# A minibinder against a bacterial DinB-like protein

A tryptophan, set in a helix among arginines and a tyrosine, marks this site on a bacterial DinB-like domain-containing protein. Nearby lie several histidines and two loops rich in charged and polar residues.

Target: MDQKTILLSQMAANHNEPNWFVPIERALGGLTNQQAKEKSGDSNSIWEIVNHLIFWNERYLQRFRGNPQTQKIESNDETFHHENEENWDDAKNQLFSVLANWTTAVKEADEEIFERSAHKDRHDPWYSVLANINIHNAYHIGQIVEIRKSQGNWDSEKGVH

Starting minibinder: SSSSASILSSEVNSPGFQMFIQDLDNEQLIQGLKEIKDRFEQTTDPRERARLRQMARSIVRILARGDGEAQRTAAQYARELGL

Backbone model:
């Protein structure tokens, strides 16, 4: 009962409803193509982080919908470089779309699905996997804001506090 | 190019490592433990040995949620690596 409500609250906080931190929609607001591509030292660019978020959220969304992808990945690092990055606005819209699709999928899911395993080989229930996906999304949102601060393009009026 | 080779090169303390190993099936995880053990037996570097144990600990935890064979394999590697 409260599992779905808690998960939806976390998903909204990550996507487009400010809570204890800024959501991704605000974190990416006003970012230009050049700023998204910019790398410093060994750090990933914001664009690479967005591709990484698209990859993992889409992979698990398709699994949640009953369409598990069979493609195996060789490393987590490859997810930052998974697709050709020709248009920053398209990458942003792709991320926002997958997060909106997650919200719809969770809202429409039968409550019993959250007790089912997300993995064929072991018992790892969806309520736990989704909570970890939400934490992973929040981690990278914080990383994006810190990158923007280091670039000098973070508007302090977008943050909470 | 195997997923187990990618496990050995991973940053064990990052959220990326945990998300990556959570996505693997039991055969890939068991192969990863095999390669961790082999590397553990080859190195005398205490920092590398600690890193390898930490990686193995994470994998053993996942396998413990599997079937009886996965659980027995996890227990065997835990004993062999001093986990």
């Amino acid at each position: 009962m409260d599992q779905k409500t808690i998960l939806l609250s976390q998903m909204a906080a990550n996507h487009n409803e400010p809570n204890w931190f800024v959501p991704i929609e605000r974190a990416l607001g006003g970012l230009t193509n050049q700023q998204a591509k910019e790398k410093s030292g060994d750090s990933n660019s914001i664009w690479e982080i967005v591709n990484h978020l698209i990859f993992w959220n889409e992979r698990y969304l398709q699994r949640f919908r009953g369409n598990p992808q069979t493609q195996k990945i060789e490393s987590n690092d490859e997810t930052f470089h998974h697709e050709n990055e020709e248009n920053w606005d398209d990458a942003k819209n792709q991320l926002f779309s997958v997060l909106a699709n997650w919200t719809t999928a969770v809202k429409e899911a039968d409550e019993e699905i959250f007790e089912r395993s997300a993995h064929k080989d072991r018992h790892d229930p969806w309520y736990s996997v989704l909570a970890n996906i939400n934490i992973h999304n929040a981690y990278h949102i914080g990383q994006i804001v810190e990158i923007r601060k280091s670039q000098g393009n973070w508007d302090s009026e977008k943050g909470v506090h | 190019s195997s997923s187990s080779a990618s496990i050995l090169s991973s940053e064990v303390n990052s959220p990326g490592f945990q998300m990556f190993i959570q996505d693997l099936d039991n055969e890939q995880l068991i192969q990863g433990l095999k390669e961790i053990k082999d590397r553990f037996e080859q190195t005398t570097d205490p920092r590398e040995r600690a890193r390898l144990r930490q990686m193995a600990r994470s994998i053993v935890r996942i396998l413990a949620r599997g079937d009886g064979e996965a659980q027995r394999t996890a227990a065997q590697y835990a004993r062999e690596l001093g986990l």

The structures and binding effects described here are a prediction model's presumably sensible estimates, and none has been measured.

At the start, binder Met19 rests on target Trp56 and His136, and binder Phe20 lies along target residues 73–76. Binder Asp23 pairs with target Arg59 and Arg63, while binder Asn26, Ile62 and Arg65 meet the loop around target Arg122. Each mutant is made from and compared with the template, the best design so far. All changes are in the binder.

## Arg65→Gln

Arg65→Gln is predicted to strengthen binding. In helix 4, the arginine forms a salt bridge with target Asp124 and a backbone hydrogen bond with His123; glutamine only grazes that loop. However, binder Gln22 gains a hydrogen bond to Asp124, and binder Asp23 a backbone bond to target His119, which may outweigh the loss. This mutant becomes the template.

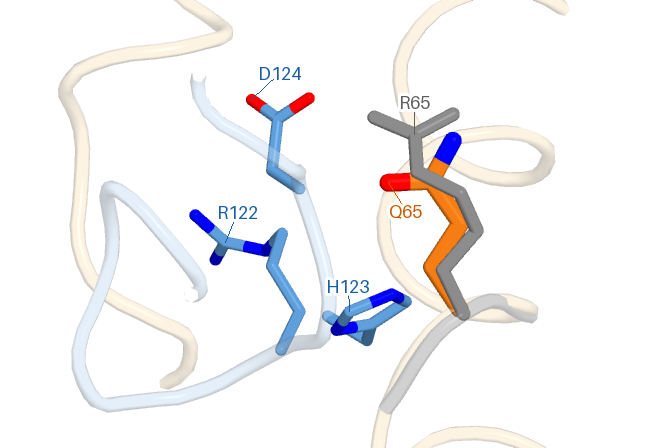
Arg65→Gln, with the old side chain gray, the new one orange, and target Arg122, His123 and Asp124 blue. Only one of the repeated predictions is pictured each time, with dashes for its possible hydrogen bonds; the description keeps to bonds found in a majority of the models.

## Asp25→Gln

With Asp25→Gln, computed binding goes down sharply. This loop aspartate sits near target Asp121, so removing its charge might seem helpful, yet the mutant has no reliable docked position. The aspartate may shape the turn before helix 3 or complement nearby target lysines.

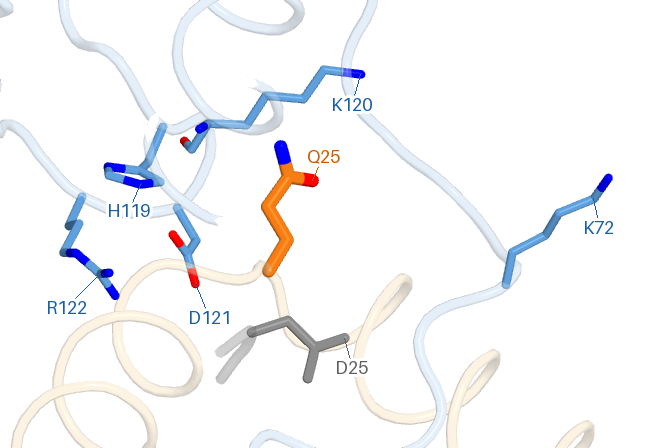
Asp25→Gln near target Lys72, Lys120, Asp121 and Arg122.

## Ile62→Thr + Gln65→Arg

The Ile62→Thr + Gln65→Arg mutant is predicted to bind more tightly. Arg65 recovers its original bonds, and threonine, like isoleucine, lies against target Arg122. Binder Met19 adds contact with target Tyr60, and Phe20 with Trp56, although Asp23 loses hydrogen bonds to Tyr60 and His119.

Only Thr62 separates this mutant from the starting design, so it accounts for the gain over that design. A smaller, polar side chain may suit the charged Arg122 better. Both changes enter the template.

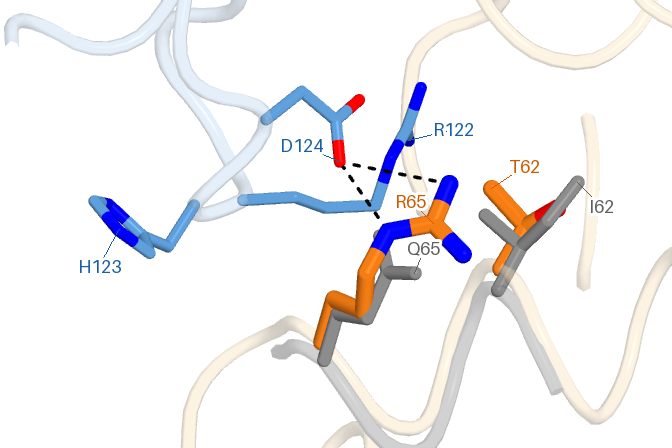
Ile62→Thr + Gln65→Arg beside target Arg122, His123 and Asp124.

## Asp25→Leu + Leu29→Met

Predicted affinity falls steeply for Asp25→Leu + Leu29→Met. Leu29, in helix 3, only brushes target Arg122, and the mutant yields no trustworthy arrangement to inspect. The changes cannot be separated, but a second failure on replacing Asp25 suggests that the aspartate matters.

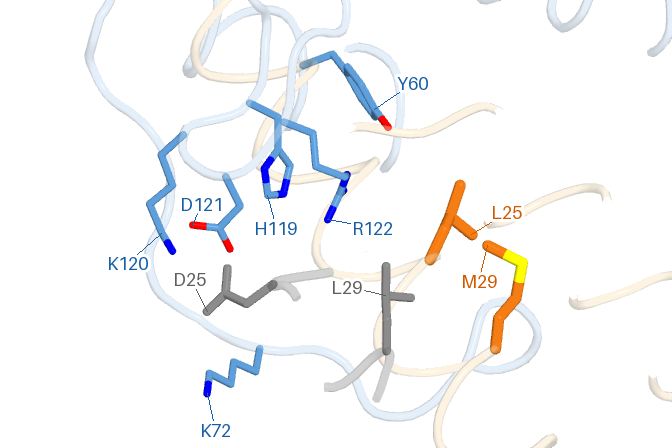
Asp25→Leu + Leu29→Met overlaid on the template's pose, near target Lys72 and residues 119–122.

## Asp23→Glu + Thr62→Ala

Asp23→Glu + Thr62→Ala is predicted to bind much worse. In helix 2, glutamate keeps the salt bridges to target Arg59 and Arg63, and Ala62 still touches Arg122. Binder Gln28 leaves target Lys72, but the contacts hardly explain so large a drop.

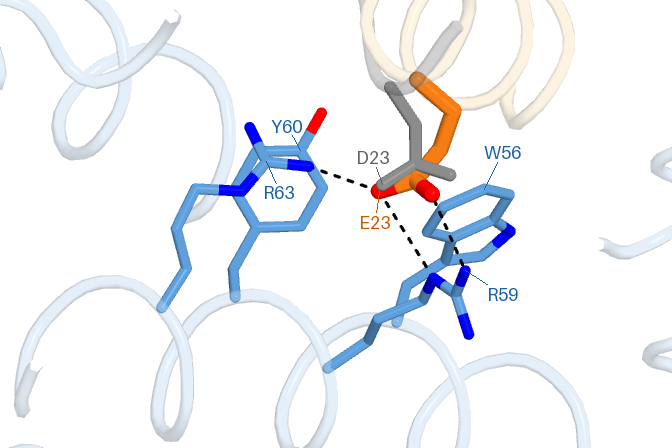
Asp23→Glu among target Trp56, Arg59, Tyr60 and Arg63.

## Ser6→Asn

Ser6→Asn leaves computed binding essentially unchanged. The helix 1 serine touches target Glu74 and Ser75 and hydrogen-bonds to the Glu74 backbone. Asparagine substitutes a bond between the two backbones, apparently an even trade. The template keeps serine.

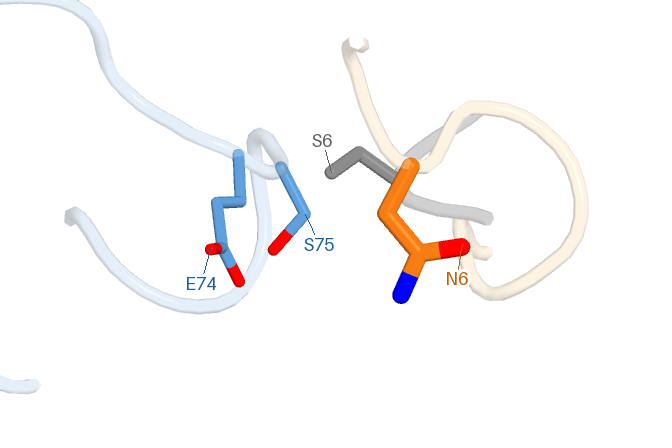
Ser6→Asn beside target Glu74 and Ser75.

## Ile21→Tyr + Arg65→Gln

This pair, Ile21→Tyr + Arg65→Gln, is predicted to weaken binding greatly. Either residue at position 21, in helix 2, scarcely reaches target Arg122. Gln65 keeps the backbone bond to His123 but lacks the Asp124 salt bridge, and binder Gln22 loses its bonds to His119 and Asp124. Since Gln65 helped earlier, the bulky tyrosine is suspect, though Gln65 may also behave differently alongside Thr62.

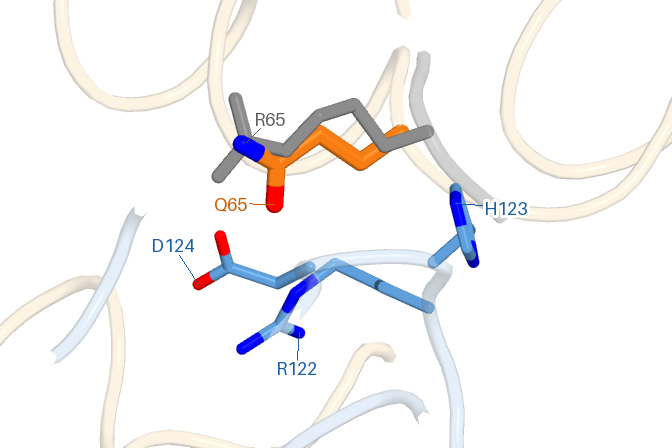
Arg65→Gln beside target Arg122, His123 and Asp124.

## Ser10→Asp

Predicted affinity holds about level with Ser10→Asp. Serine skims target residues 75–77, whereas aspartate hydrogen-bonds to the backbone of Asn76 and Asp77. Binder Ser6 meanwhile loses its hold on target Glu74 and Ser75, so helix 1 seems to exchange one attachment for another. The change is not kept.

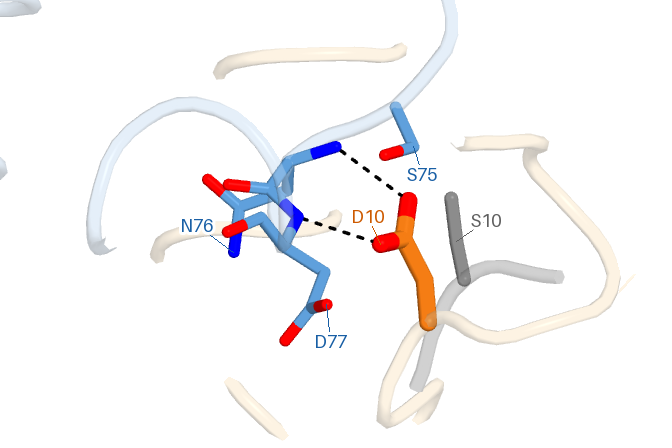
Ser10→Asp against target Ser75, Asn76 and Asp77.

## Gln22→Ala + Gln28→Lys

Computed binding goes down with Gln22→Ala + Gln28→Lys. From helix 2, Gln22 hydrogen-bonds to target Tyr60, Arg63 and Asp124; alanine retains only a backbone bond to Arg122. In helix 3, Lys28 puts a positive charge near target Lys72, where glutamine made a neutral contact. Either change could be costly.

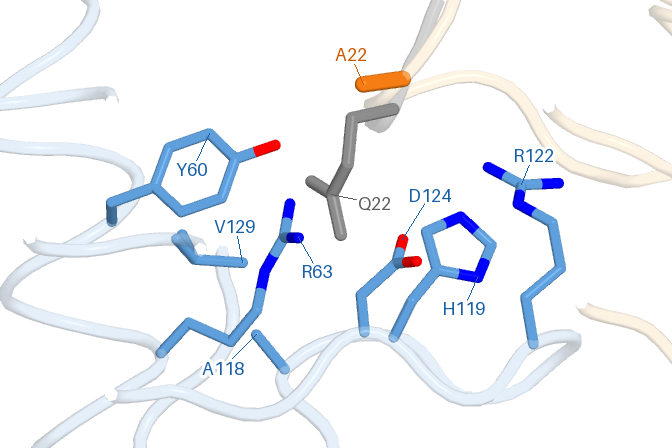
Gln22→Ala amid target Tyr60, Arg63, His119, Arg122 and Asp124.

## Ile7→Ala

The Ile7→Ala mutant is predicted to bind better. Isoleucine only grazes target Glu74, and alanine makes no lasting contact, but helix 1 engages differently. Binder Ser6 lets go, Leu8 settles on target Ser75, and Glu11 hydrogen-bonds to the backbone of Asn76 and Asp77. Less bulk and alanine's preference for helices may allow this adjustment. Ala7 joins the template.

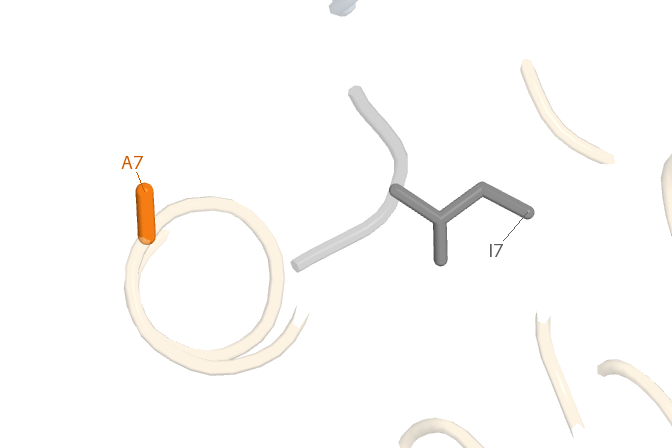
Ile7→Ala with the old binder overlaid on the new pose, and no target residue near enough to draw.

## Ser10→Asp with Ala7 in place

On this template, Ser10→Asp is predicted to bind more weakly. Neither side chain now holds the target, and binder Leu8 loses target Ser75. The backbone groups that aspartate reached earlier are taken by binder Glu11, so the extra charge may have no compensating bond.

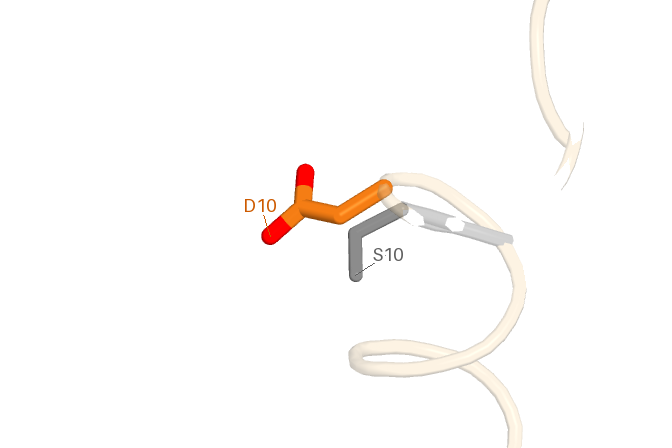
Ser10→Asp, with no target residue close enough to show.

## Gln22→Asp

Predicted affinity falls with Gln22→Asp. The shorter side chain loses the hydrogen bonds to target Tyr60, Arg63 and Asp124, and binder Met19 also leaves Tyr60. As with alanine, only the backbone bond to Arg122 survives. The position appears to need glutamine's reach and its ability both to donate and to accept hydrogen bonds.

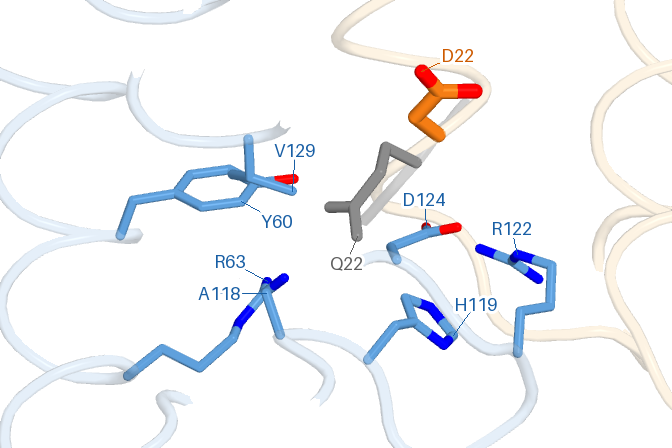
Gln22→Asp amid target Tyr60, Arg63, His119, Arg122 and Asp124.

## Glu11→Arg

Glu11→Arg is predicted to weaken binding. It replaces a like-charge approach to target Asp77 with a salt bridge, but gives up glutamate's bonds to the Asn76 and Asp77 backbone. Binder Leu8 also leaves target Ser75. New backbone contacts from binder Ser9 and Ser10 apparently do not compensate.

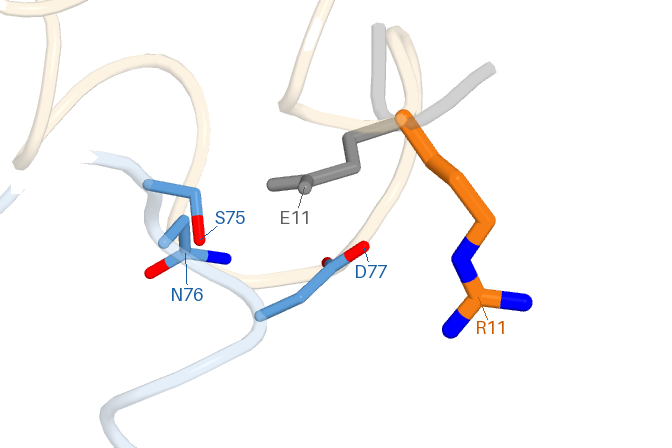
Glu11→Arg beside target Ser75, Asn76 and Asp77.

## Ala5→Val + Ser10→Asp

For Ala5→Val + Ser10→Asp, the prediction is weaker binding. Neither helix 1 position has a persistent target contact before or after, and binder Leu8 again loses target Ser75. Asp10 alone is unfavorable on this template, so valine's part is unclear.

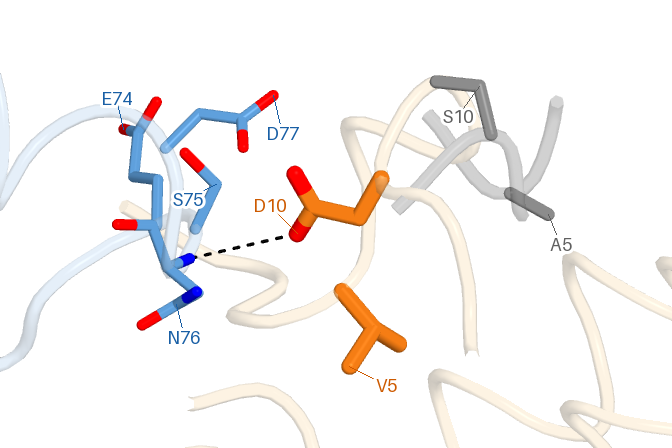
Ala5→Val + Ser10→Asp near target residues 74–77.

## Ser14→Ala

Ser14→Ala lowers predicted affinity. The serine, in the loop after helix 1, lightly touches target Asn76; alanine does not, and binder Leu8 slips off target Ser75. The small hydroxyl may help organize the loop.

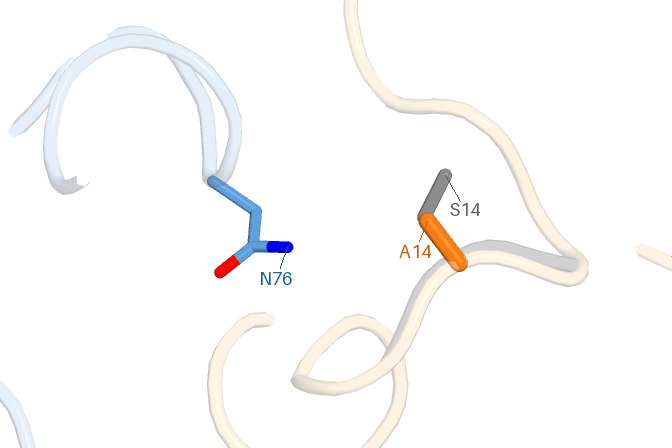
Ser14→Ala near target Asn76.

## Ser14→Asn

The Ser14→Asn mutant is predicted to bind worse. Asparagine gains a hydrogen bond to target His140, and binder Pro15 reaches His136. However, binder Leu8 loses target Ser75, and Glu11 its bond to Asn76. Both replacements of Ser14 thus seem to unsettle helix 1.

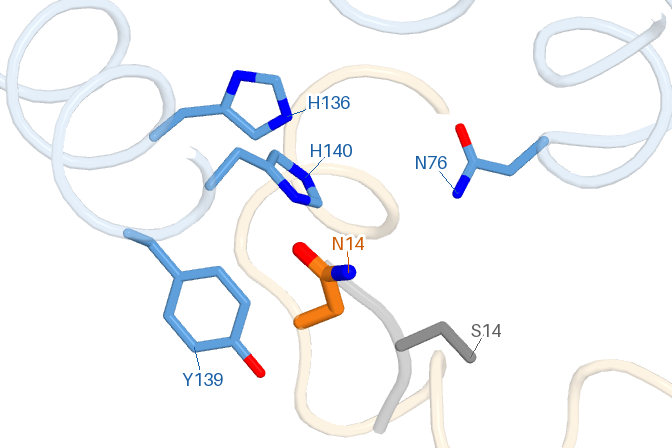
Ser14→Asn among target Asn76, His136, Tyr139 and His140.

## Ser6→Asn + Ser10→Asp

Combining Ser6→Asn + Ser10→Asp brings computed binding down. Each was neutral before Ala7 arrived, but neither position now engages the target, and binder Leu8 loses target Ser75. The result resembles that of Asp10 alone.

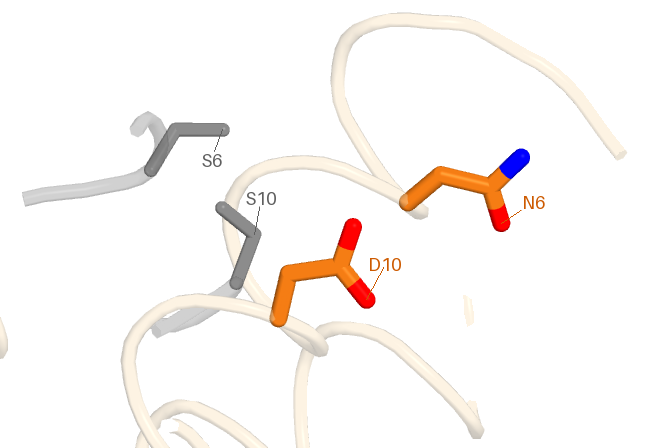
Ser6→Asn + Ser10→Asp with the old binder overlaid on the new pose, and no target residue near enough to draw.

## Gly66→Leu

Gly66→Leu is predicted to bind far more weakly. Glycine, just after helix 4, lies at the fringe of target Asp121 and Arg122. Leucine presses on Arg122 and binder Asp25 gains a salt bridge to target Lys120, but Leu8 and Glu11 lose their hold on target residues 75–77. This turn may require a backbone conformation that glycine adopts most easily.

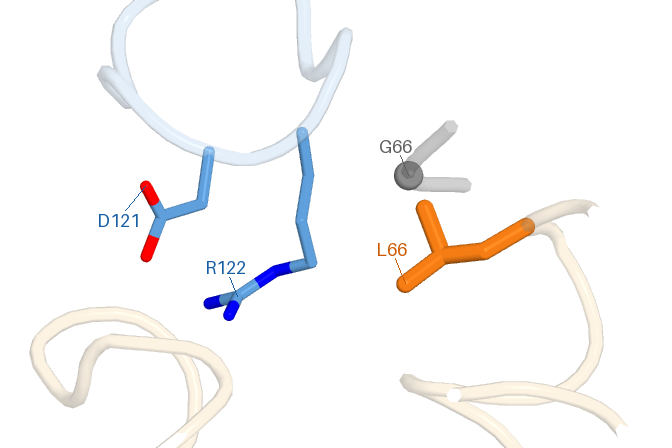
Gly66→Leu beside target Asp121 and Arg122.

## What the target asks of a binder

The best design carries Ile7→Ala + Ile62→Thr. It is predicted to bind much more tightly than the start, with a confidently modelled interface.

Final minibinder: SSSSASALSSEVNSPGFQMFIQDLDNEQLIQGLKEIKDRFEQTTDPRERARLRQMARSIVRTLARGDGEAQRTAAQYARELGL

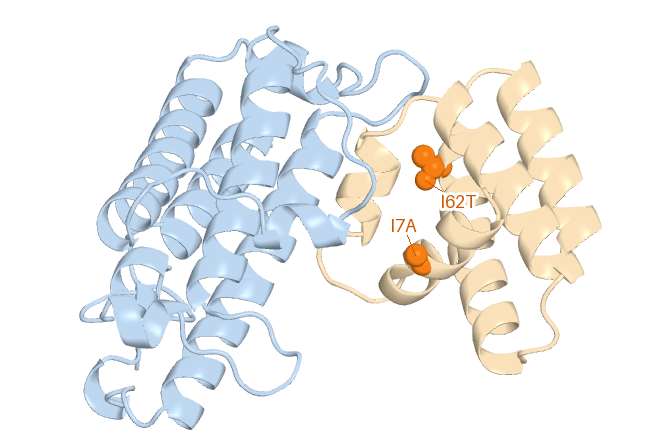
The final complex, with the target pale blue, the binder pale orange and the changed side chains as orange spheres.

The predictions favor a hydrophobic center ringed by well-placed polar groups. Binder Met19 and Phe20, never varied here, cover target Trp56, while Pro15 rests on Tyr139 and His140. Binder Gln22 supplies a long, neutral amide to target Tyr60, Arg63 and Asp124, and Asp23 a carboxylate to Arg59 and Arg63. The loop around target Arg122 is held by the backbone of binder residues 22 and 24, by Asn26, by a small polar Thr62 and by Arg65, although glutamine serves at 65 when Ile62 is present.

In helix 1, the predictions prefer a small residue at 7, with Leu8 and Glu11 meeting target residues 75–77. They also favor keeping Ser14, Asp25 and Gly66, which probably support the binder's turns. They argue against shortening Gln22, adding acid at 10, adding bulk at 66 and perhaps 21, and removing the negative charge at 11 or 25 merely because a target aspartate is close.